A phenylalanine in a loop, with charged and polar residues nearby, is the lone aromatic side chain at this site on the NADase-type glycan-binding domain-containing protein from Streptomyces. Facing it is a helical minibinder of 86 residues. All structures and binding effects described here are computed, not measured.

Target sequence: MNTAWSAARDHFAKRAQVTPDSAEASRSFDGHPPKVLFDKINNSWWGPGVSQSADGKWIEARFKEPTRLLDILITSGISTKASDLSEAALPHRMDAIIITADGKQTTRQITLDQVSGPQQRKFRAQNVVSVRFVIRSAFNVGADKQVSMAEIEFFTRAATSGT

Starting binder: MSKEVKKLFKKLEKEKKVDKIAKLLNRLHIQVINEMYKEGKSEKEEKKASKEIKKFMKIVSDNADNPDFDFNKGLKEFKKKLKKVL

This is the structural model for those sequences.
């Protein structure tokens, strides 16, 4: 346990956040655009403006330059507060569609837990130009709730000296 | 006005805590827009309804500490305005 904790802490410490150049979505709830997912200063959330699982609704991040990705953090719901978790449907499974600089496309599955706060997932890819997250299923669905996400953070390898 | 929206208004009529009123208004906002979307309403029509709902949310927020604020009177007026844009 201590060795695993130490390795996880060291792994994360060698990471630098990379912010997408632009973001779009298939649909956005009024006042909740996809850009809020990548703007840490703006403590709000994105949702597609439809209830139920939102199956097939998506958000897409585009990077200014081909980017190496190592990890992502995803915060489900409308905030980081545990008391707000029940106010939204939460993504359960998503497909991440990755486009690389050579035009190749790969798809990876992301499975999230029904928890508050950031959820770290390994997300290794080289030369990434864009990532589209397609919602496939959700927790806590209801007609007066929508799948919501507060933040998505991308991480690359921290720069080393000599560059 | 749908059965589901009427239920949310009934819950709002009974609620006295400002934080719970805010959560119920957020649920109402989502329900209304979802129903309008399913009915084929335009994005412009949805924005009109959103504007009325957000306006009432602001009134409630601005009066959270006002003991003279008559919430049920405001809610009745809001319900009337919302019906006009559905």
């Amino acid at each position: 346990m201590n060795t695993a904790w130490s390795a996880a802490r060291d792994h994360f410490a060698k990471r630098a956040q990379v912010t997408p150049d632009s973001a779009e979505a298939s649909r956005s709830f009024d006042g909740h655009p996809p850009k809020v997912l990548f703007d840490k200063i703006n403590n709000s959330w994105w949702g597609p403006g439809v209830s139920q699982s939102a199956d097939g609704k998506w958000i897409e991040a585009r990077f200014k330059e081909p980017t190496r990705l190592l990890d992502i953090l995803i915060t489900s719901g409308i905030s980081t507060k545990a008391s707000d978790l029940s106010e939204a449907a939460l993504p359960h499974r998503m497909d991440a569609i990755i486009i690389t600089a050579d035009g190749k496309q790969t798809t990876r599955q992301i499975t999230l837990d029904q928890v508050s706060g950031p959820q770290q997932r390994k997300f290794r890819a080289q030369n990434v130009v864009s990532v589209r997250f397609v919602i496939r299923s959700a927790f806590n669905v209801g007609a007066d709730k929508q799948v919501s996400m507060a933040e998505i953070e991308f991480f690359t390898r921290a720069a080393t000296s000599g560059t | 006005m749908s059965k589901e929206v009427k239920k949310l208004f009934k819950k709002l009529e009974k609620e006295k805590k400002v934080d719970k009123i805010a959560k119920l208004l957020n649920r109402l906002h989502i329900q209304v827009i979802n129903e309008m979307y399913k009915e084929g309403k335009s994005e412009k029509e949805e924005k009109k309804a959103s504007k009325e709902i957000k306006k009432f949310m602001k009134i409630v927020s601005d009066n959270a500490d006002n003991p003279d604020f008559d919430f049920n009177k405001g809610l009745k007026e809001f319900k009337k305005k919302l019906k006009k844009v559905l």

The binder's second helix supplies most of the starting interface. Its H29, I30 and I33 gather around target F29, while K23 rests against target E87 and R27 forms a salt bridge with target D144. Binder Q31 meets target A143 and the backbone of D144, N34 hydrogen-bonds to target S51, and Y37 lies against target V50 and the target's own R27. From the third helix, E46 pairs with that same target arginine, and S50 and K54 meet target D30. Each mutant is built from the running best and compared with it, beginning with the starting design.

The first mutant, S50→A, is predicted to be a worse binder. The serine sits against target D30, and with alanine there the binder can no longer be placed reliably. Alanine generally suits a helix, so the loss suggests that a polar hydroxyl is useful beside the aspartate.

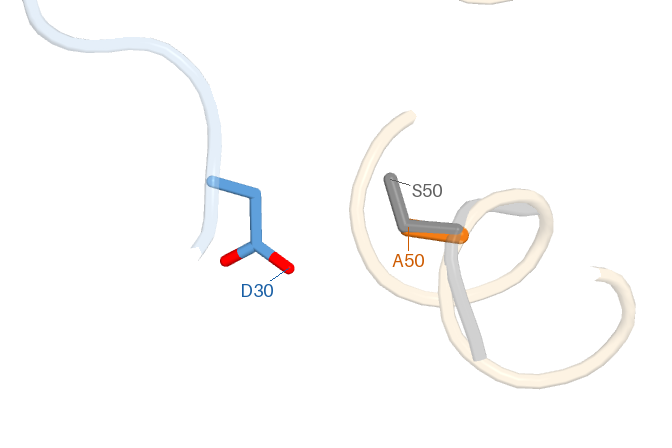
Binder S50→A beside target D30, with the old side chain in gray, the new one in orange and the target residue in blue. Only one of the repeated predictions is pictured each time, with dashes for its possible hydrogen bonds; the description keeps to bonds found in a majority of the models.

As far as predicted binding goes, R27→F is strongly detrimental. The binder's arginine lies along target D144 and pairs with its carboxylate. Phenylalanine offers bulk without charge, and the mutant has no dependable binding position, plausibly because that salt bridge is gone.

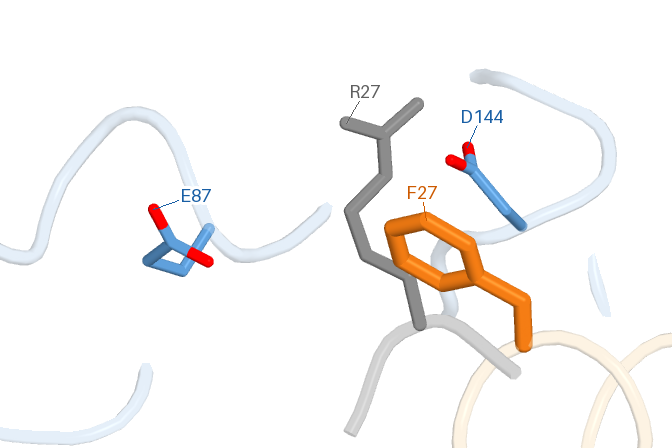
Binder R27→F with target E87 and D144.

H29→Y is expected to weaken the complex greatly. Binder H29 leans against target F29, but the tyrosine mutant yields no trustworthy arrangement. Although both side chains are aromatic, the longer tyrosine may fit poorly in the space beside the target's ring.

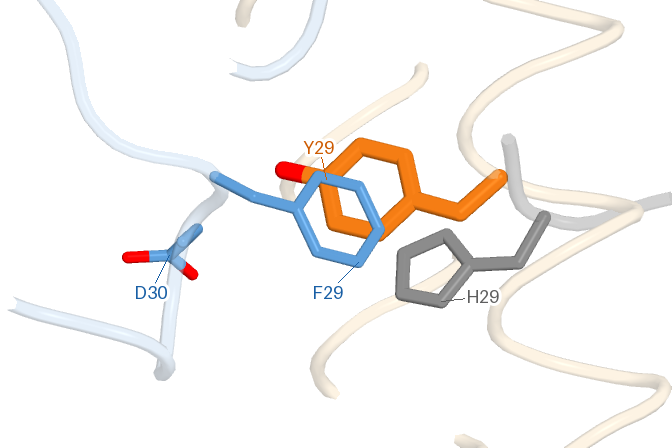
Binder H29→Y with target F29 and D30.

Modeling suggests that K23→N with R27→F, versus the running best, loosens binding severely. These substitutions remove positive charge from the stretch of the second helix facing target E87 and D144, and the binder's placement becomes uncertain. R27→F is already very damaging alone, so the effect of K23→N cannot be separated out.

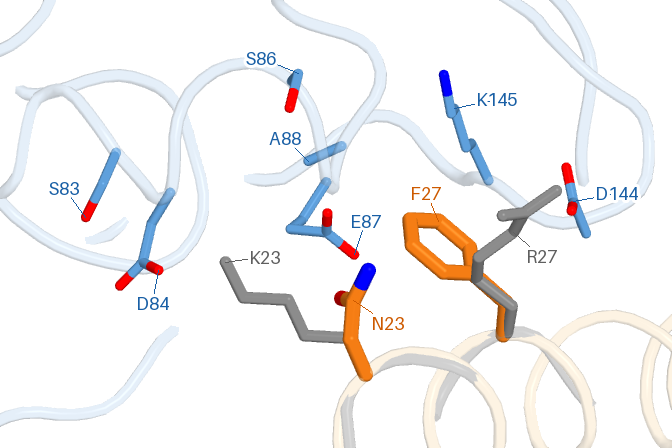
Binder K23→N and R27→F, laid onto the earlier design's pose, with target residues including D84, E87, D144 and K145.

The computed binding call for Y37→E is a large loss. The binder's tyrosine spreads its ring against target R27 and V50. Glutamate could in principle pair with the arginine, but no convincing complex emerges, which suggests that this patch favors a broad surface over a complementary charge.

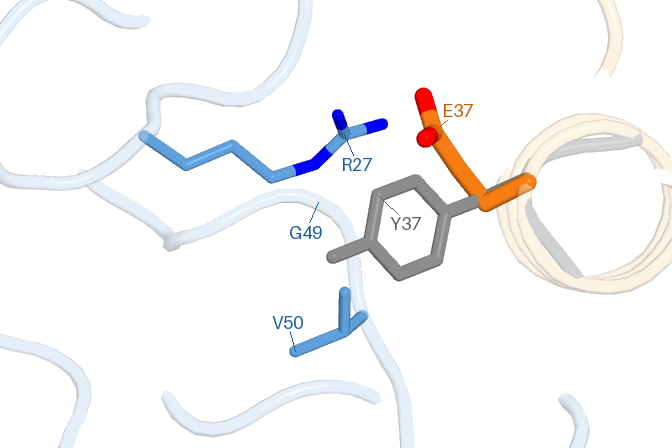
Binder Y37→E, laid onto the earlier design's pose, with target R27, G49 and V50.

With R27→Y and N34→M together, predicted affinity worsens sharply. Tyrosine cannot reproduce the salt bridge to target D144, and methionine lacks the amide that hydrogen-bonds to the side chain and backbone of target S51. The new contacts are too uncertain to read, and either substitution or both could be responsible.

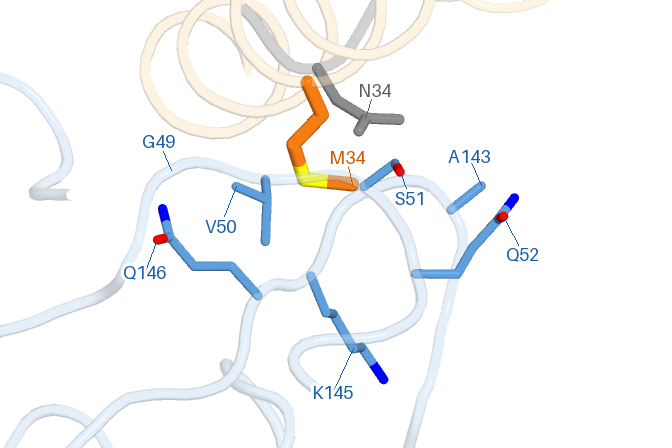
Binder N34→M with target residues including V50, S51 and Q52.

L8→K is predicted to make a much better binder. The leucine, in the first helix, only grazes target D144, whereas lysine lies against it and forms a salt bridge. A long, positive side chain appears well suited to reaching this aspartate from a neighboring helix. Elsewhere, binder K23 gains a salt bridge with target E87 and binder I30 gains contact with target G49 and V50, although binder Q31 loses its hydrogen bond to the D144 backbone. This mutant becomes the running best, and K8 is carried forward.

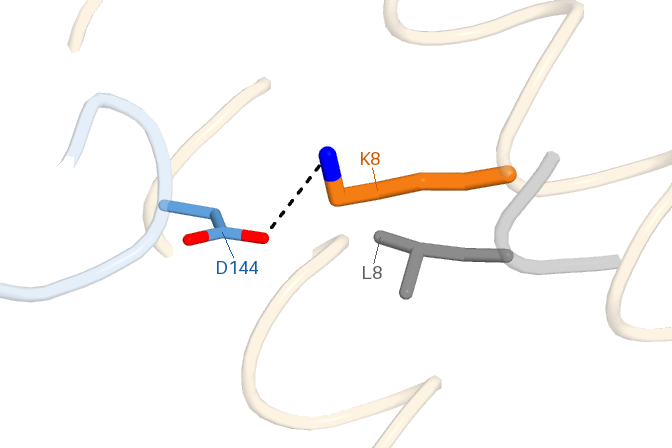
Binder L8→K with target D144.

For modeled binding to the target, I33→L is highly detrimental. Both isomers touch target F29, but they branch at different carbons. With leucine, binder K23 loses its salt bridge to target E87 and binder I30 leaves target G49 and V50, while binder S50 gains a hydrogen bond to target D30. The altered shape may shift how the whole helix sits.

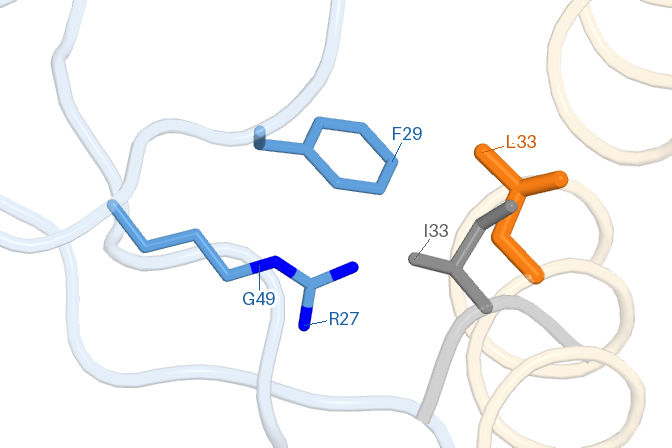
Binder I33→L with target R27, F29 and G49.

N34→K is expected to weaken the complex substantially. The binder's asparagine nestles against target V50 and S51, hydrogen-bonding to the serine's side chain and backbone. With lysine, no reliable binding mode is found. A short polar group seems to suit this loop better than a long charged one.

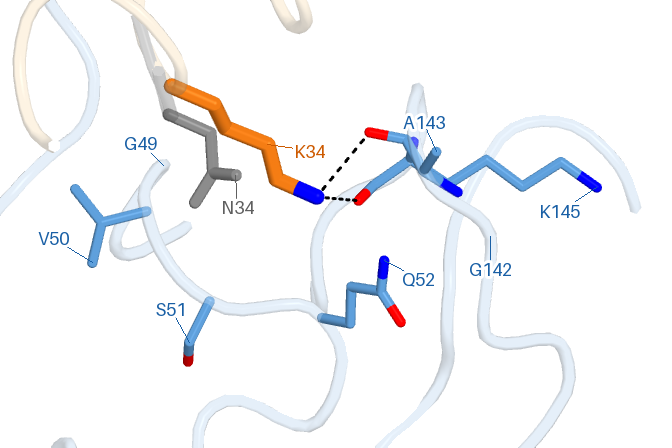
Binder N34→K with target residues including V50, S51 and K145.

The modeled complex suggests that K54→E loosens binding considerably. Binder K54 forms a salt bridge with target D30 and a hydrogen bond to its backbone, while glutamate only brushes target D30 and G31. Repulsion between the acids is a likely cause. Farther away, binder K23 loses its pairing with target E87, and I30 its contact with target G49 and V50.

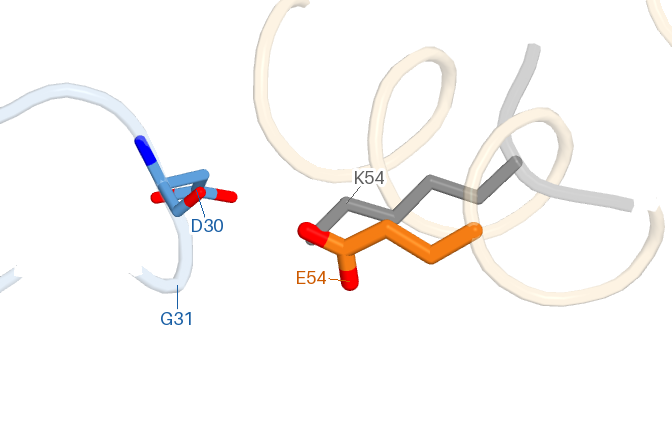
Binder K54→E with target D30 and G31.

The binding prediction for R27→H with Y37→A is a heavy loss. Histidine touches target E87 and D144, hydrogen-bonding to the former and to the backbone of the latter, but the arginine's salt bridge to D144 disappears. Alanine makes no lasting contact where tyrosine meets target R27 and V50 and hydrogen-bonds to target K57. Binder K23 also switches its salt bridge from target E87 to D84. Lost charge and lost surface may both contribute.

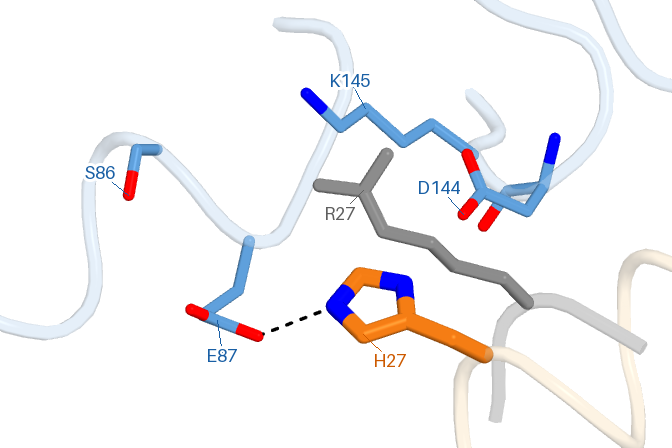
Binder R27→H with target S86, E87, D144 and K145.

With Q31→M, predicted affinity improves. In the running best, this second-helix glutamine touches target A143 and no longer has its original backbone hydrogen bond. Methionine lies against both A143 and D144 of the target, so a flexible nonpolar chain may use the space better than an amide with no target partner. M31 joins K8 in the running best.

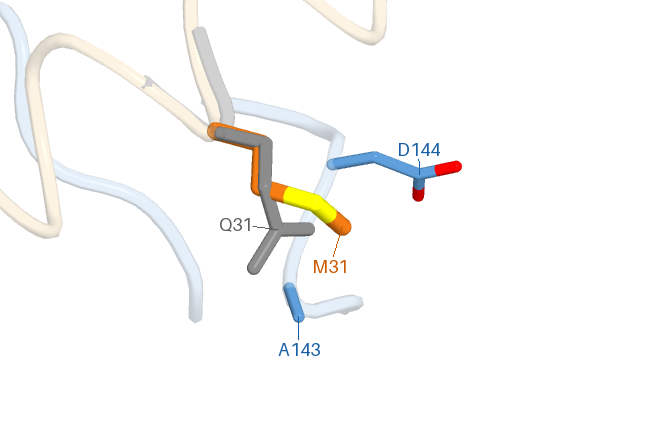
Binder Q31→M with target A143 and D144.

N26→R with K38→Q is predicted to give a better binder. Neither original residue, both in the second helix, keeps a regular contact with the target. The new R26 forms a salt bridge with target E87, while Q38 stays out of the interface. Binder R27 gives up a salt bridge to E87 and gains contact with target K145. The new charge pair is a plausible explanation, though neither substitution is tested alone. Both are carried forward in the running best.

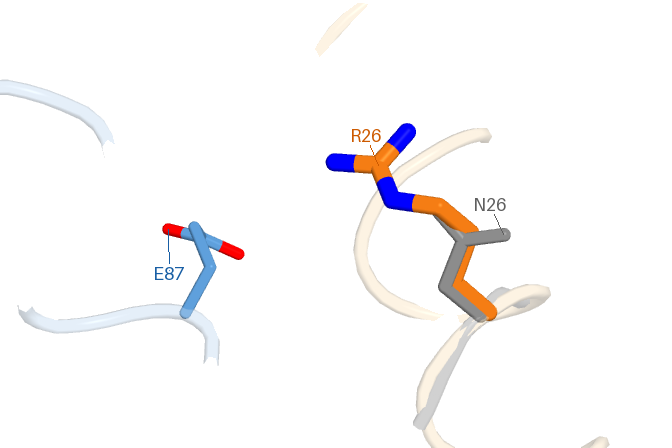
Binder N26→R with target E87.

As far as computed binding goes, R27→L with N34→D is very detrimental. Aspartate preserves the asparagine's contact with target V50 and its hydrogen bonds to target S51. Leucine still touches target D144 but cannot form the salt bridge, and binder I30 loses contact with target K145. The contacts point toward the missing arginine, although a cost from the added negative charge cannot be excluded.

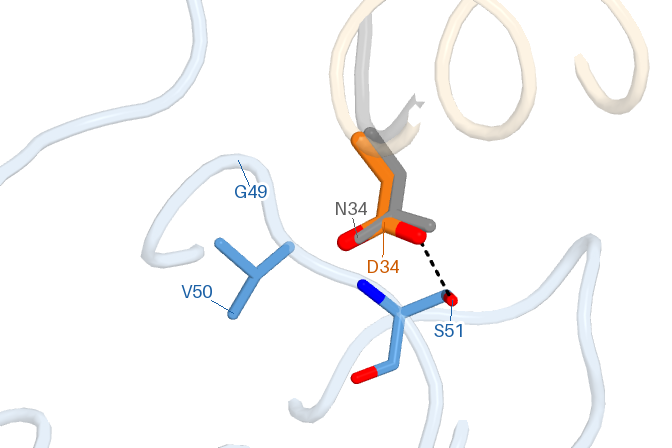
Binder N34→D with target G49, V50 and S51.

R26→G is expected to weaken the complex markedly. It removes the side chain that pairs with target E87, and the binder's position becomes ill defined. This fits a useful role for the arginine, but glycine also tends to destabilize helices, so the loss may reflect more than charge.

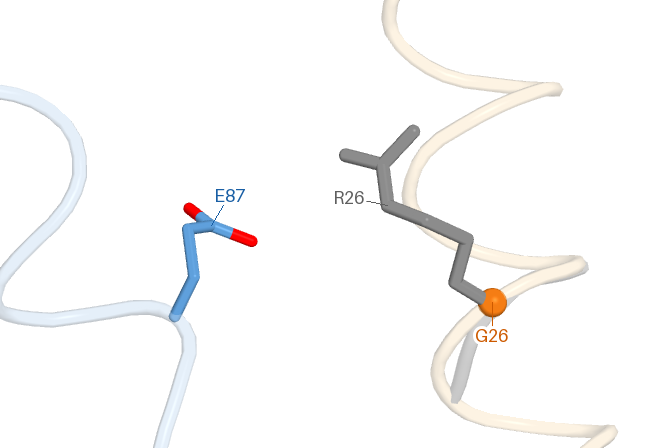
Binder R26→G, laid onto the earlier design's pose, with target E87.

Modeling suggests that H29→V, versus the running best, loosens binding greatly. A short, branched side chain replaces the ring resting on target F29, and no credible complex results. Since tyrosine also fares badly here, the position may depend on histidine's particular size, flatness and polarity.

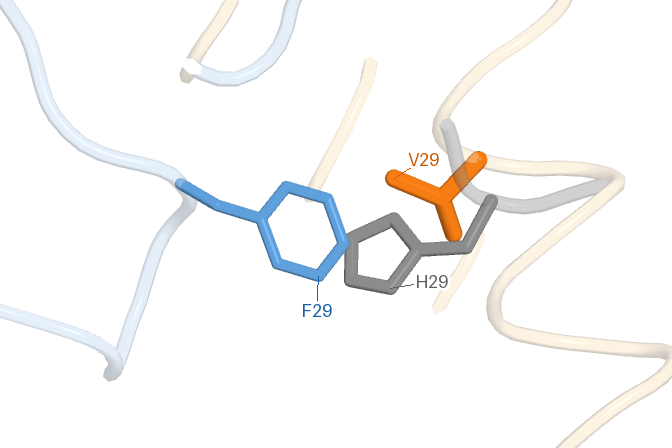
Binder H29→V with target F29.

The computed binding call for R27→D with Y37→E is a large loss. Aspartate puts negative charge near target E87 and D144, replacing a salt bridge with likely repulsion. Glutamate still touches target R27 and V50 but lacks the tyrosine's contact with target K57. Binder I30 and N34 both leave target V50, and N34 finds new hydrogen bonds to target Q146 and the backbone of A143 and K145, which apparently do not compensate.

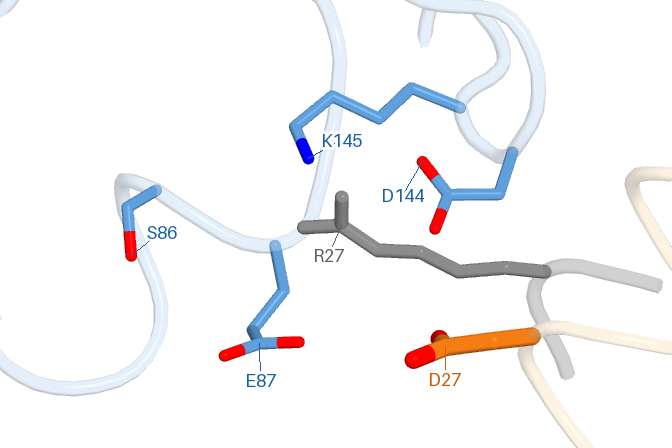
Binder R27→D with target S86, E87, D144 and K145.

With I33→V, predicted affinity is roughly maintained. Valine keeps the contact with target F29 and, like isoleucine, branches at the beta carbon. Set beside the leucine result, this suggests that branching close to the backbone matters more here than one extra carbon. The running best keeps I33.

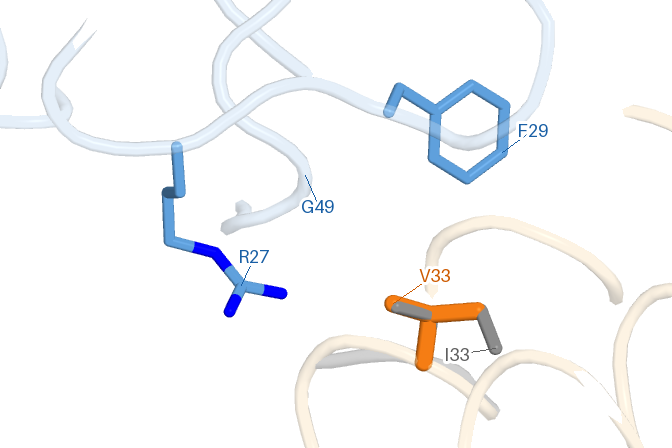
Binder I33→V with target R27, F29 and G49.

The best design overall combines L8→K, N26→R, Q31→M and K38→Q. It is predicted to bind far better than the starting design, and its interface is modeled with confidence.

Final binder: MSKEVKKKFKKLEKEKKVDKIAKLLRRLHIMVINEMYQEGKSEKEEKKASKEIKKFMKIVSDNADNPDFDFNKGLKEFKKKLKKVL

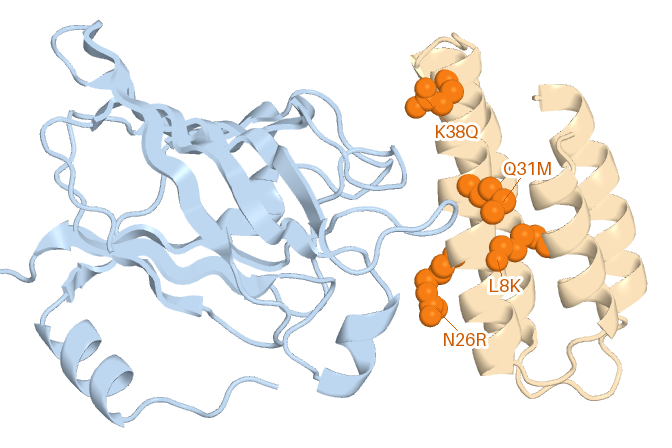
The whole final complex, with the target in pale blue, the binder in pale orange and the side chains that differ from the start as orange spheres.

The predictions favor a binder that meets this target's acidic residues with long, positive side chains: K8 and R27 at target D144, K23 and R26 at target E87, and K54 at target D30. Around target F29 they favor closely matched shapes, with histidine at binder position 29 and a beta-branched isoleucine or valine at 33. Binder I30 in that cluster and E46 opposite target R27 also belong to the interface, though neither is varied. Elsewhere on the binder, the preferred residues are methionine at 31 against target A143 and D144, a short hydrogen-bonding asparagine at 34 beside target S51, a broad tyrosine at 37 across target R27, V50 and K57, and serine at 50 beside target D30.

The predictions disfavor removing or reversing the positive charges that face the target's acids. They also argue against glycine at binder position 26, tyrosine or valine at 29, leucine at 33, lysine at 34, alanine at 50, and giving up the aromatic ring at 37.